The binder covered a surface of endoribonuclease YbeY made of one face of a short helix, several strands and the loops beside them, with aromatic and aliphatic side chains in the middle and charged ones around the rim. Its binding labels rest on predicted structures, so structures and outcomes alike were computed, not measured.

Target sequence: MNKINLKTYKKLEIPKELKYLLKKRANHTLKFFGFKNSMLDIYITDDEEIKHLNSTYRQKDKPTDVLSFNINENIGNIYYLGEIVISYDTALKQAIEYGVSLEQELTRLLVHGIVHLIGYDHETSLEDEKTFFEKQESALAMFN

Starting 72-residue minibinder: DKEAEELFKKFKKDLKEAAKNPKDGEELFEKFKEIFRELASNTEDSEELFTELGDFFPFFREALIEFRDRNR

Predicted starting complex, target first:
């Protein structure tokens, strides 16, 4: 059984049903990629915190809506993937921009972060970029 | 268990030490991962283990913010 730990920044008010849905979809995404006994952390925060984390960790001035911290190690019988950090504020803005629900955009960012944690990268080559987004879209198709 | 408590106490102490003077955020995370690997190699699955791991990313994120504040 996969373990999904979801935490939110203390000042955010996120509906309980939305948090439950994201945990469920994270587990379904992990199962889709063949993970049955793994651990994933999700941290939902605001634009200010994720910007600080990204600038300090990456030292790059790139827009980011999601940040992933890979562990990718076994501890006992559990495979610990790492943590995905998502900006709630950016997700809301992007949902409006893209004409989708906040639920849909948060799910997209979550799946994007999971595809990173399992080892794909979209910045190394055109072939890698294609593979990354094919994996992402295949997983997202489960939630329509 | 007293041996498990000492192991987790050392784990937390090592994380705090690694956070004192990192070169950058990537080095900080690599040091944290080394400390995690050491814990993983010396322990078994347990509810206590997963409870203690719940502090890993909060510590790391706090350490990143403190590093930025020192290097403004």
């Amino acid at each position: 059984m996969n373990k999904i730990n979801l935490k939110t920044y203390k000042k955010l008010e996120i509906p309980k049903e939305l948090k439950y849905l994201l945990k469920k979809r994270a587990n379904h995404t992990l199962k889709f990629f063949g993970f049955k006994n793994s651990m994933l952390d999700i941290y939902i925060t605001d634009d200010e915190e994720i910007k600080h984390l990204n600038s300090t960790y990456r030292q790059k001035d790139k827009p980011t809506d999601v940040l992933s911290f890979n562990i990718n190690e076994n501890i006992g019988n559990i495979y610990y993937l790492g943590e995905i950090v998502i900006s709630y504020d950016t997700a809301l803005k992007q949902a409006i921009e893209y004409g989708v629900s906040l639920e849909q955009e948060l799910t997209r960012l979550l799946v994007h972060g999971i595809v990173h944690l399992i080892g794909y990268d979209h910045e190394t080559s055109l072939e890698d970029e294609k593979t990354f987004f094919e994996k992402q879209e295949s997983a997202l198709a489960m939630f329509n | 268990d007293k041996e498990a408590e000492e192991l987790f106490k050392k784990f937390k102490k090592d994380l705090k030490e690694a956070a004192k003077n990192p070169k950058d955020g990537e080095e900080l995370f690599e040091k944290f991962k080394e400390i995690f690997r050491e814990l993983a190699s010396n322990t078994e699955d347990s509810e206590e283990l997963f409870t203690e791991l719940g502090d890993f990313f909060p510590f790391f994120r706090e350490a990143l913010i403190e590093f930025r504040d020192r290097n403004r």

The binder's second and third helices made most of the contact. Its Phe29, Phe57 and Phe60 gathered around target Phe69, while its Arg37 and Arg61 formed salt bridges with target Glu73 and Glu83. A script chose the binder substitutions, and each mutant was built on the running best and compared with it.

With S46K/F50Q/L64M, all in the third helix, predicted affinity rose. Lys46 reached target Gly76, where serine had made no steady contact. Gln50 gave up phenylalanine's packing on target Lys3 and Met39 but hydrogen-bonded to Asn77 and the Ile75 backbone, suggesting that this loop edge accepted a polar group. Met64 kept target Thr56 and Tyr57 while losing Leu53 and Phe69. The gain could not be assigned to one substitution, and all three were carried forward.

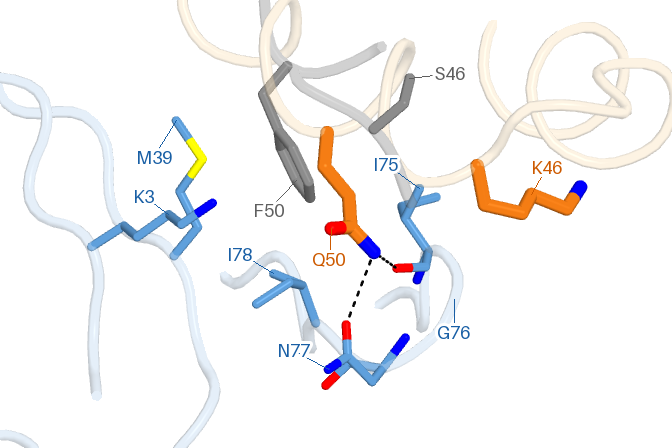
F50Q and S46K near target Ile75, Gly76 and Asn77, with old side chains gray, new ones orange and target residues blue. The close-ups each come from a single predicted structure, whose polar contacts are dashed; the text counts only contacts that most of the models share.

D24I/F36I/R68K lowered predicted affinity sharply. In the second helix, Phe36 had rested on target Ile71, Ile75 and Tyr80, which the smaller isoleucine only grazed, probably leaving that hydrophobic patch underfilled. Lys68 moved from target His52 to Ser55, and loop residue Ile24 found no steady partner.

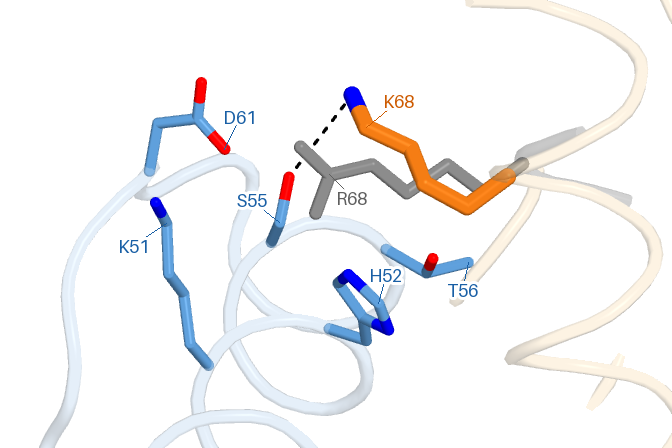
R68K near target His52 and Ser55.

Predicted affinity also fell steeply with D24E/E26D/K33L, and the pose shifted. Asp26, one carbon shorter than glutamate, no longer reached target Tyr57. Leu33 lay against the charged target Glu73, whereas lysine had packed on Ile71. Glu24 made no lasting contact.

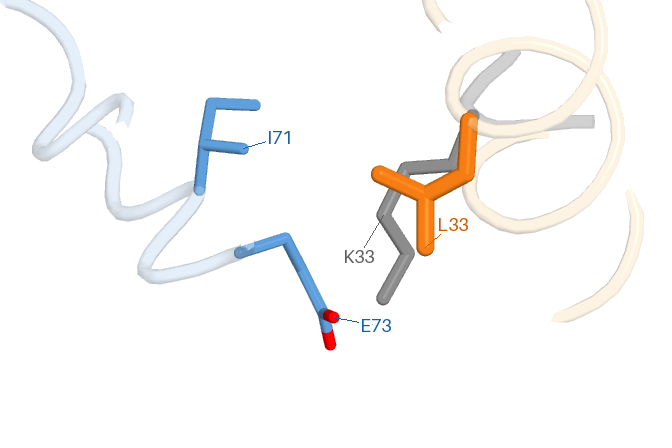
K33L near target Ile71 and Glu73, with the old binder laid onto the new pose.

R37H/L49A/R68E brought a large fall in predicted affinity. His37 reduced the salt bridge with target Glu73 to a hydrogen bond, and Ala49 lost most of leucine's packing on target Ile75. Glu68 hydrogen-bonded to target His52 and Ser55 but sat near Asp61, whose like charge may have repelled it.

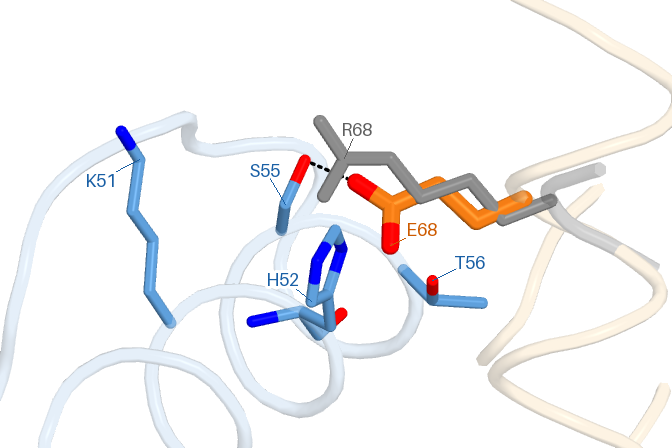
R68E near target His52 and Ser55.

For F29L/Q50V/F60W, predicted affinity dropped far, and no reliable pose emerged. Phe29 and Phe60 had both packed on target Phe69, so shrinking one and enlarging the other may have spoiled the fit. Valine also lacked the amide with which Gln50 had bonded to the target loop.

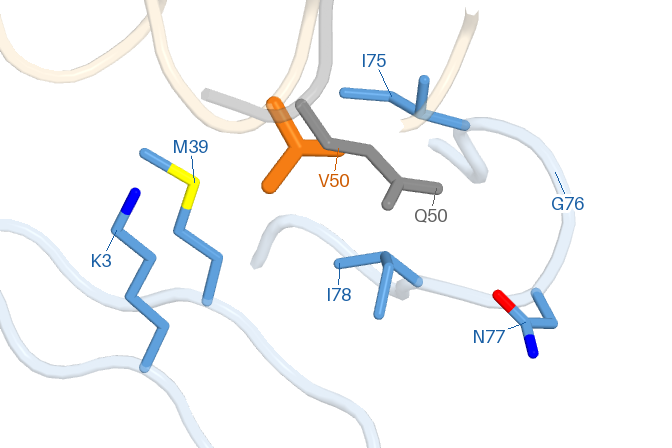
Q50V near target Ile75, Asn77 and Ile78.

F29Y/M64Q/R68E sent predicted affinity well down. Tyr29 hydrogen-bonded to the backbone of target Asn70 but lost phenylalanine's packing on Tyr57 and Phe69. Polar Gln64 left target Thr56 and Tyr57, and Glu68 moved from His52 to Tyr57. The new bond seemed poor compensation for the lost nonpolar contact.

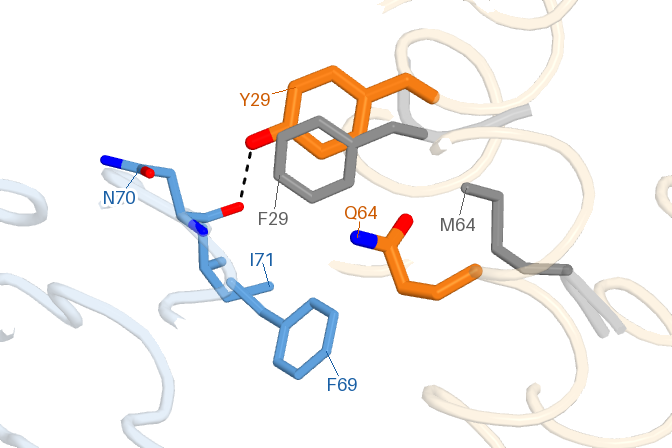
F29Y and M64Q with target Phe69, Asn70 and Ile71, the old binder laid onto the new pose.

Under R37K/D55I/R61L, predicted affinity fell heavily. Lys37 preserved the salt bridge to target Glu73, but Ile55 and Leu61 removed those to target Lys7 and Glu83. Leu61 still packed on target Tyr43 and Leu53 and added Phe69, so the missing charges were a likely cost.

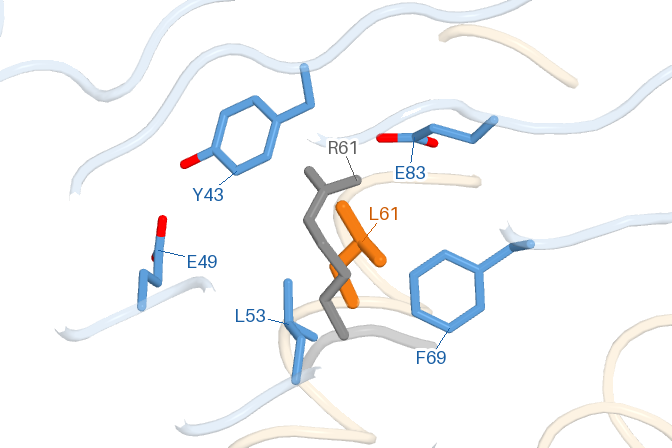
R61L near target Tyr43, Leu53 and Glu83.

R37K/F57L/P58S lowered predicted affinity. Binder Phe57 had spanned target Phe69, Ile71, Tyr80, Gly82 and Glu83; leucine touched only Asp41 and Glu83, apparently too small to cover the hydrophobic centre. Lys37 made no salt bridge with target Glu73 here, and Ser58 just brushed target Lys7.

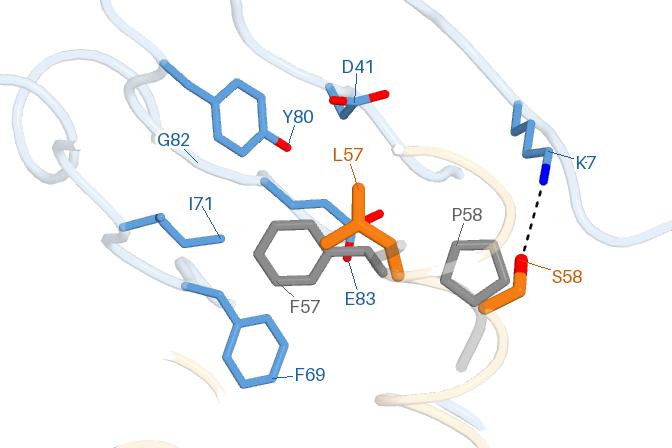
F57L and P58S near target Lys7, Phe69, Ile71 and Tyr80.

A steep fall in predicted affinity followed F29Y/K33R/R37F. Tyr29 kept target Tyr57 and Phe69 and bonded to the Asn70 backbone. Arg33 added backbone hydrogen bonds to target Asn70 and Ile71 and took over the Glu73 salt bridge that Phe37 could not make. These contacts did not explain the fall, although binder Glu26, Gln50 and Leu53 each lost an interaction.

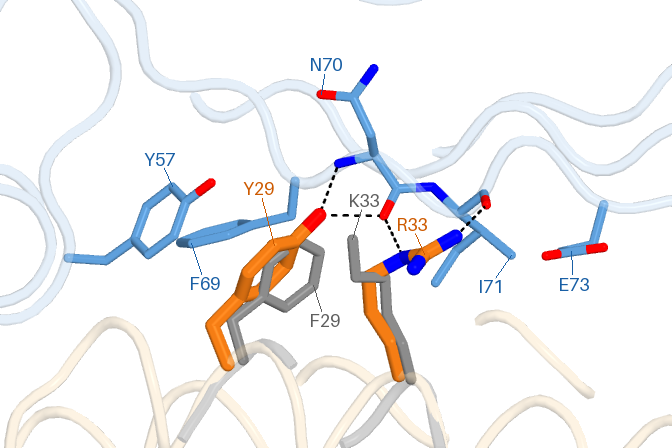
F29Y and K33R near target Asn70, Ile71 and Glu73.

E26N/P58A/F60S cut predicted affinity severely, leaving no trustworthy pose. Glu26 had packed on target Tyr57 and Phe60 on target Phe69, while Pro58 had no steady partner. Replacing a central ring with a small polar serine was a plausible cause, though it was not tested alone.

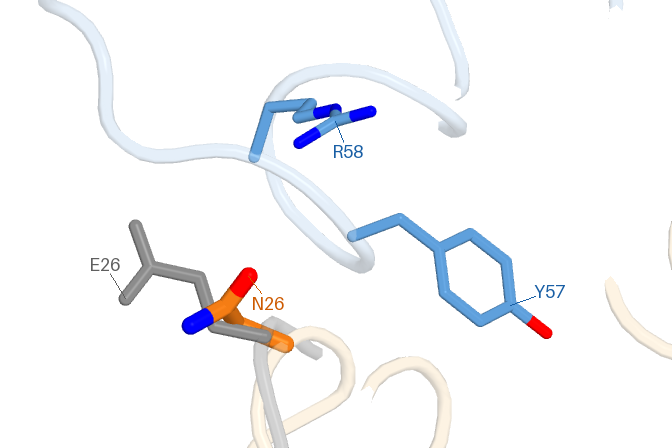
E26N near target Tyr57 and Arg58.

Predicted affinity was much lower with F29L/G54A/I65V. Leu29 kept target Tyr57 and Phe69 but lost Asn70. Ala54 lost glycine's backbone hydrogen bond to target Lys7, and Val65 gave up a faint contact with target Glu49. Such small changes did not clearly account for so large a fall.

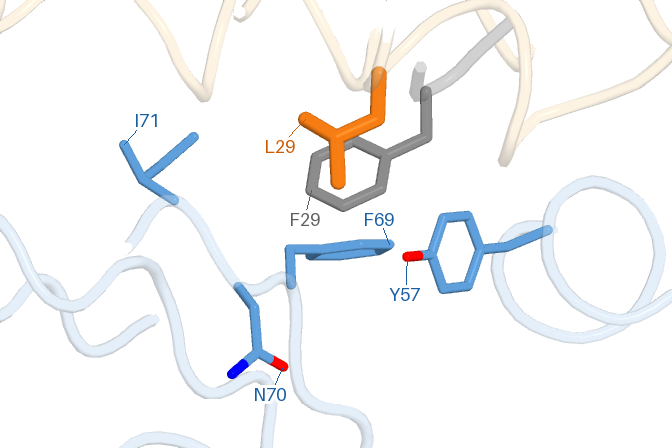
F29L near target Tyr57, Phe69 and Asn70.

E26Q/A40G/R68Y raised predicted affinity. Gln26 kept its packing on target Tyr57 and added a hydrogen bond to that residue's backbone, which an amide can donate and a carboxylate cannot. Where arginine had packed on target His52, Tyr68 covered both His52 and Ser55 and hydrogen-bonded to Asp61. Gly40, like alanine, hardly touched the target. The individual contributions were not separated, and this mutant became the running best.

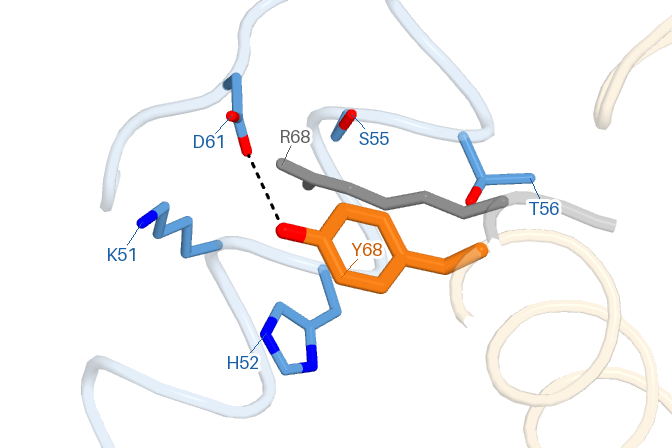
R68Y near target His52, Ser55 and Asp61.

With F29M/G54S/D55N, predicted affinity fell a long way. Phe29 had packed on target Tyr57, Phe69, Asn70 and Ile71, but methionine only skimmed Asn70. Ser54 gained hydrogen bonds to target Lys7 and Asp41, and Asn55 lightly touched Lys7. Those additions apparently could not offset the missing ring and the loosening of binder Gly25 and Gln26 from the target helix.

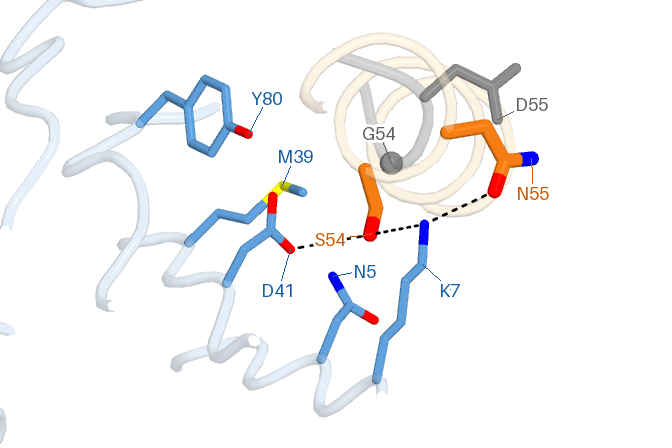
G54S and D55N near target Asn5, Lys7 and Asp41.

D24G/F57Y/F60Y caused a major drop in predicted affinity, and no pose could be assigned with confidence. Loop residue Asp24 had been marginal, whereas both phenylalanines had packed on target Phe69. The added hydroxyls may have lacked room or polar partners in that tight cluster.

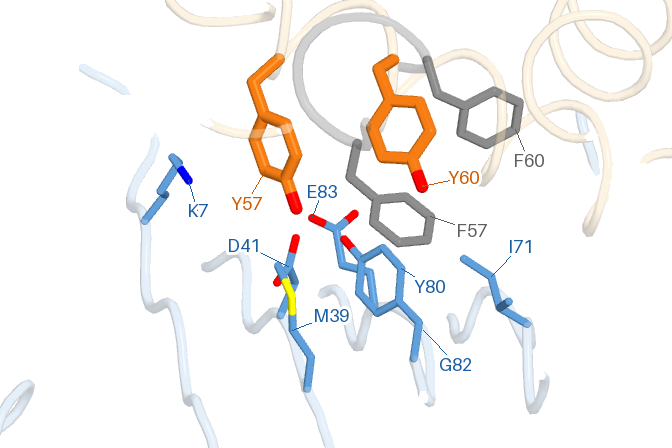
F57Y and F60Y near target Ile71, Tyr80 and Glu83, with the mutant laid onto the earlier pose.

Predicted affinity plunged for E44I/F56G/Y68H, which also lacked a credible pose. Glycine removed the Phe56 ring from target Ile71 and Tyr80 and could have weakened the third helix. Histidine was probably too short for Tyr68's bond to target Asp61. Loop residue Glu44 had bonded to target Asn77 through its backbone, so the effect of isoleucine was unclear.

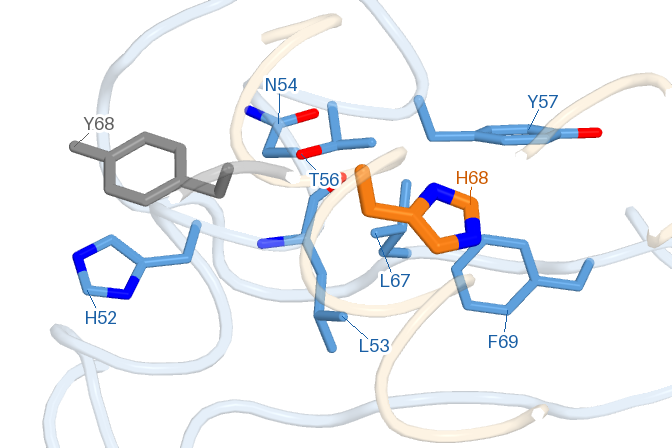
Y68H near target His52, Thr56 and Tyr57, with the mutant laid onto the earlier pose.

F29A/R61N/F67Y reduced predicted affinity greatly. Ala29 retained just a trace of phenylalanine's packing, on target Tyr57. Asn61 lost target Tyr43 and held Glu83 by a hydrogen bond instead of a salt bridge. Tyr67 sat on target Thr56 as phenylalanine had, making the two shortened side chains the likelier causes.

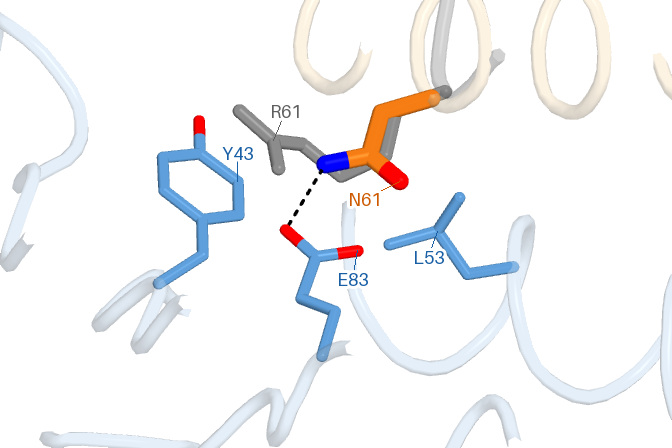
R61N near target Tyr43, Leu53 and Glu83.

After F29Y/G54A/Y68R, predicted affinity fell markedly. Tyr29 again bonded to the backbone of target Asn70 but lost Phe69. Arg68 kept target His52 and Ser55 without reaching Asp61. Ala54 gained contact with target Asn5 and Lys7, so the losses at the other two positions offered the readier explanation.

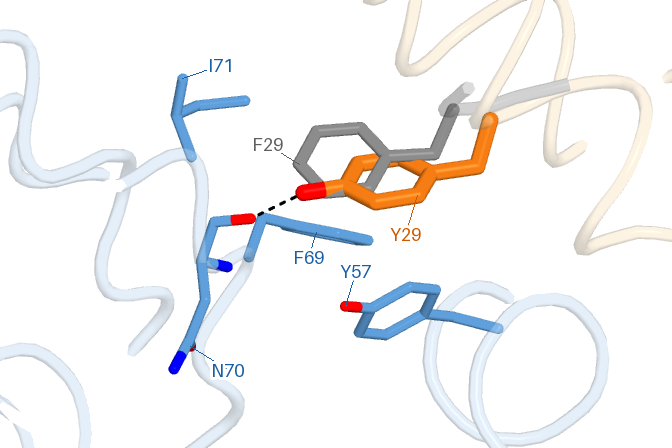
F29Y near target Tyr57, Phe69, Asn70 and Ile71.

The best design overall combined S46K/F50Q/L64M with E26Q/A40G/R68Y. Its predicted affinity was far above that of the start, and its interface was modelled with confidence.

Final sequence: DKEAEELFKKFKKDLKEAAKNPKDGQELFEKFKEIFRELGSNTEDKEELQTELGDFFPFFREAMIEFYDRNR

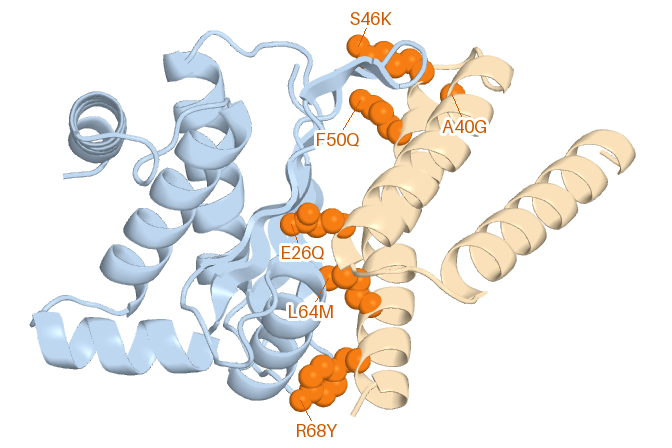
The final complex, with the target pale blue, the binder pale orange and side chains that differ from the start as orange spheres.

The predictions favored a hydrophobic core of binder Phe29, Phe57 and Phe60 around target Phe69, extended by binder Leu53 and Phe56 over target Tyr80 and by Met64 along the target helix. Around that core they favored binder Arg37 and Arg61 opposite target Glu73 and Glu83, an amide at binder position 26 for the target Tyr57 backbone, and tyrosine at 68 to cover target His52 and reach Asp61. Binder Lys46 and Gln50 suited the edge near target Ile78.

They disfavored shrinking or hydroxylating the core phenylalanines, enlarging binder Gly54, removing the charge from Arg61 and placing an acid at binder position 68. Extra hydrogen bonds did not rescue mutants that had lost core packing. Because substitutions always came in groups, these preferences remained inferences about each position.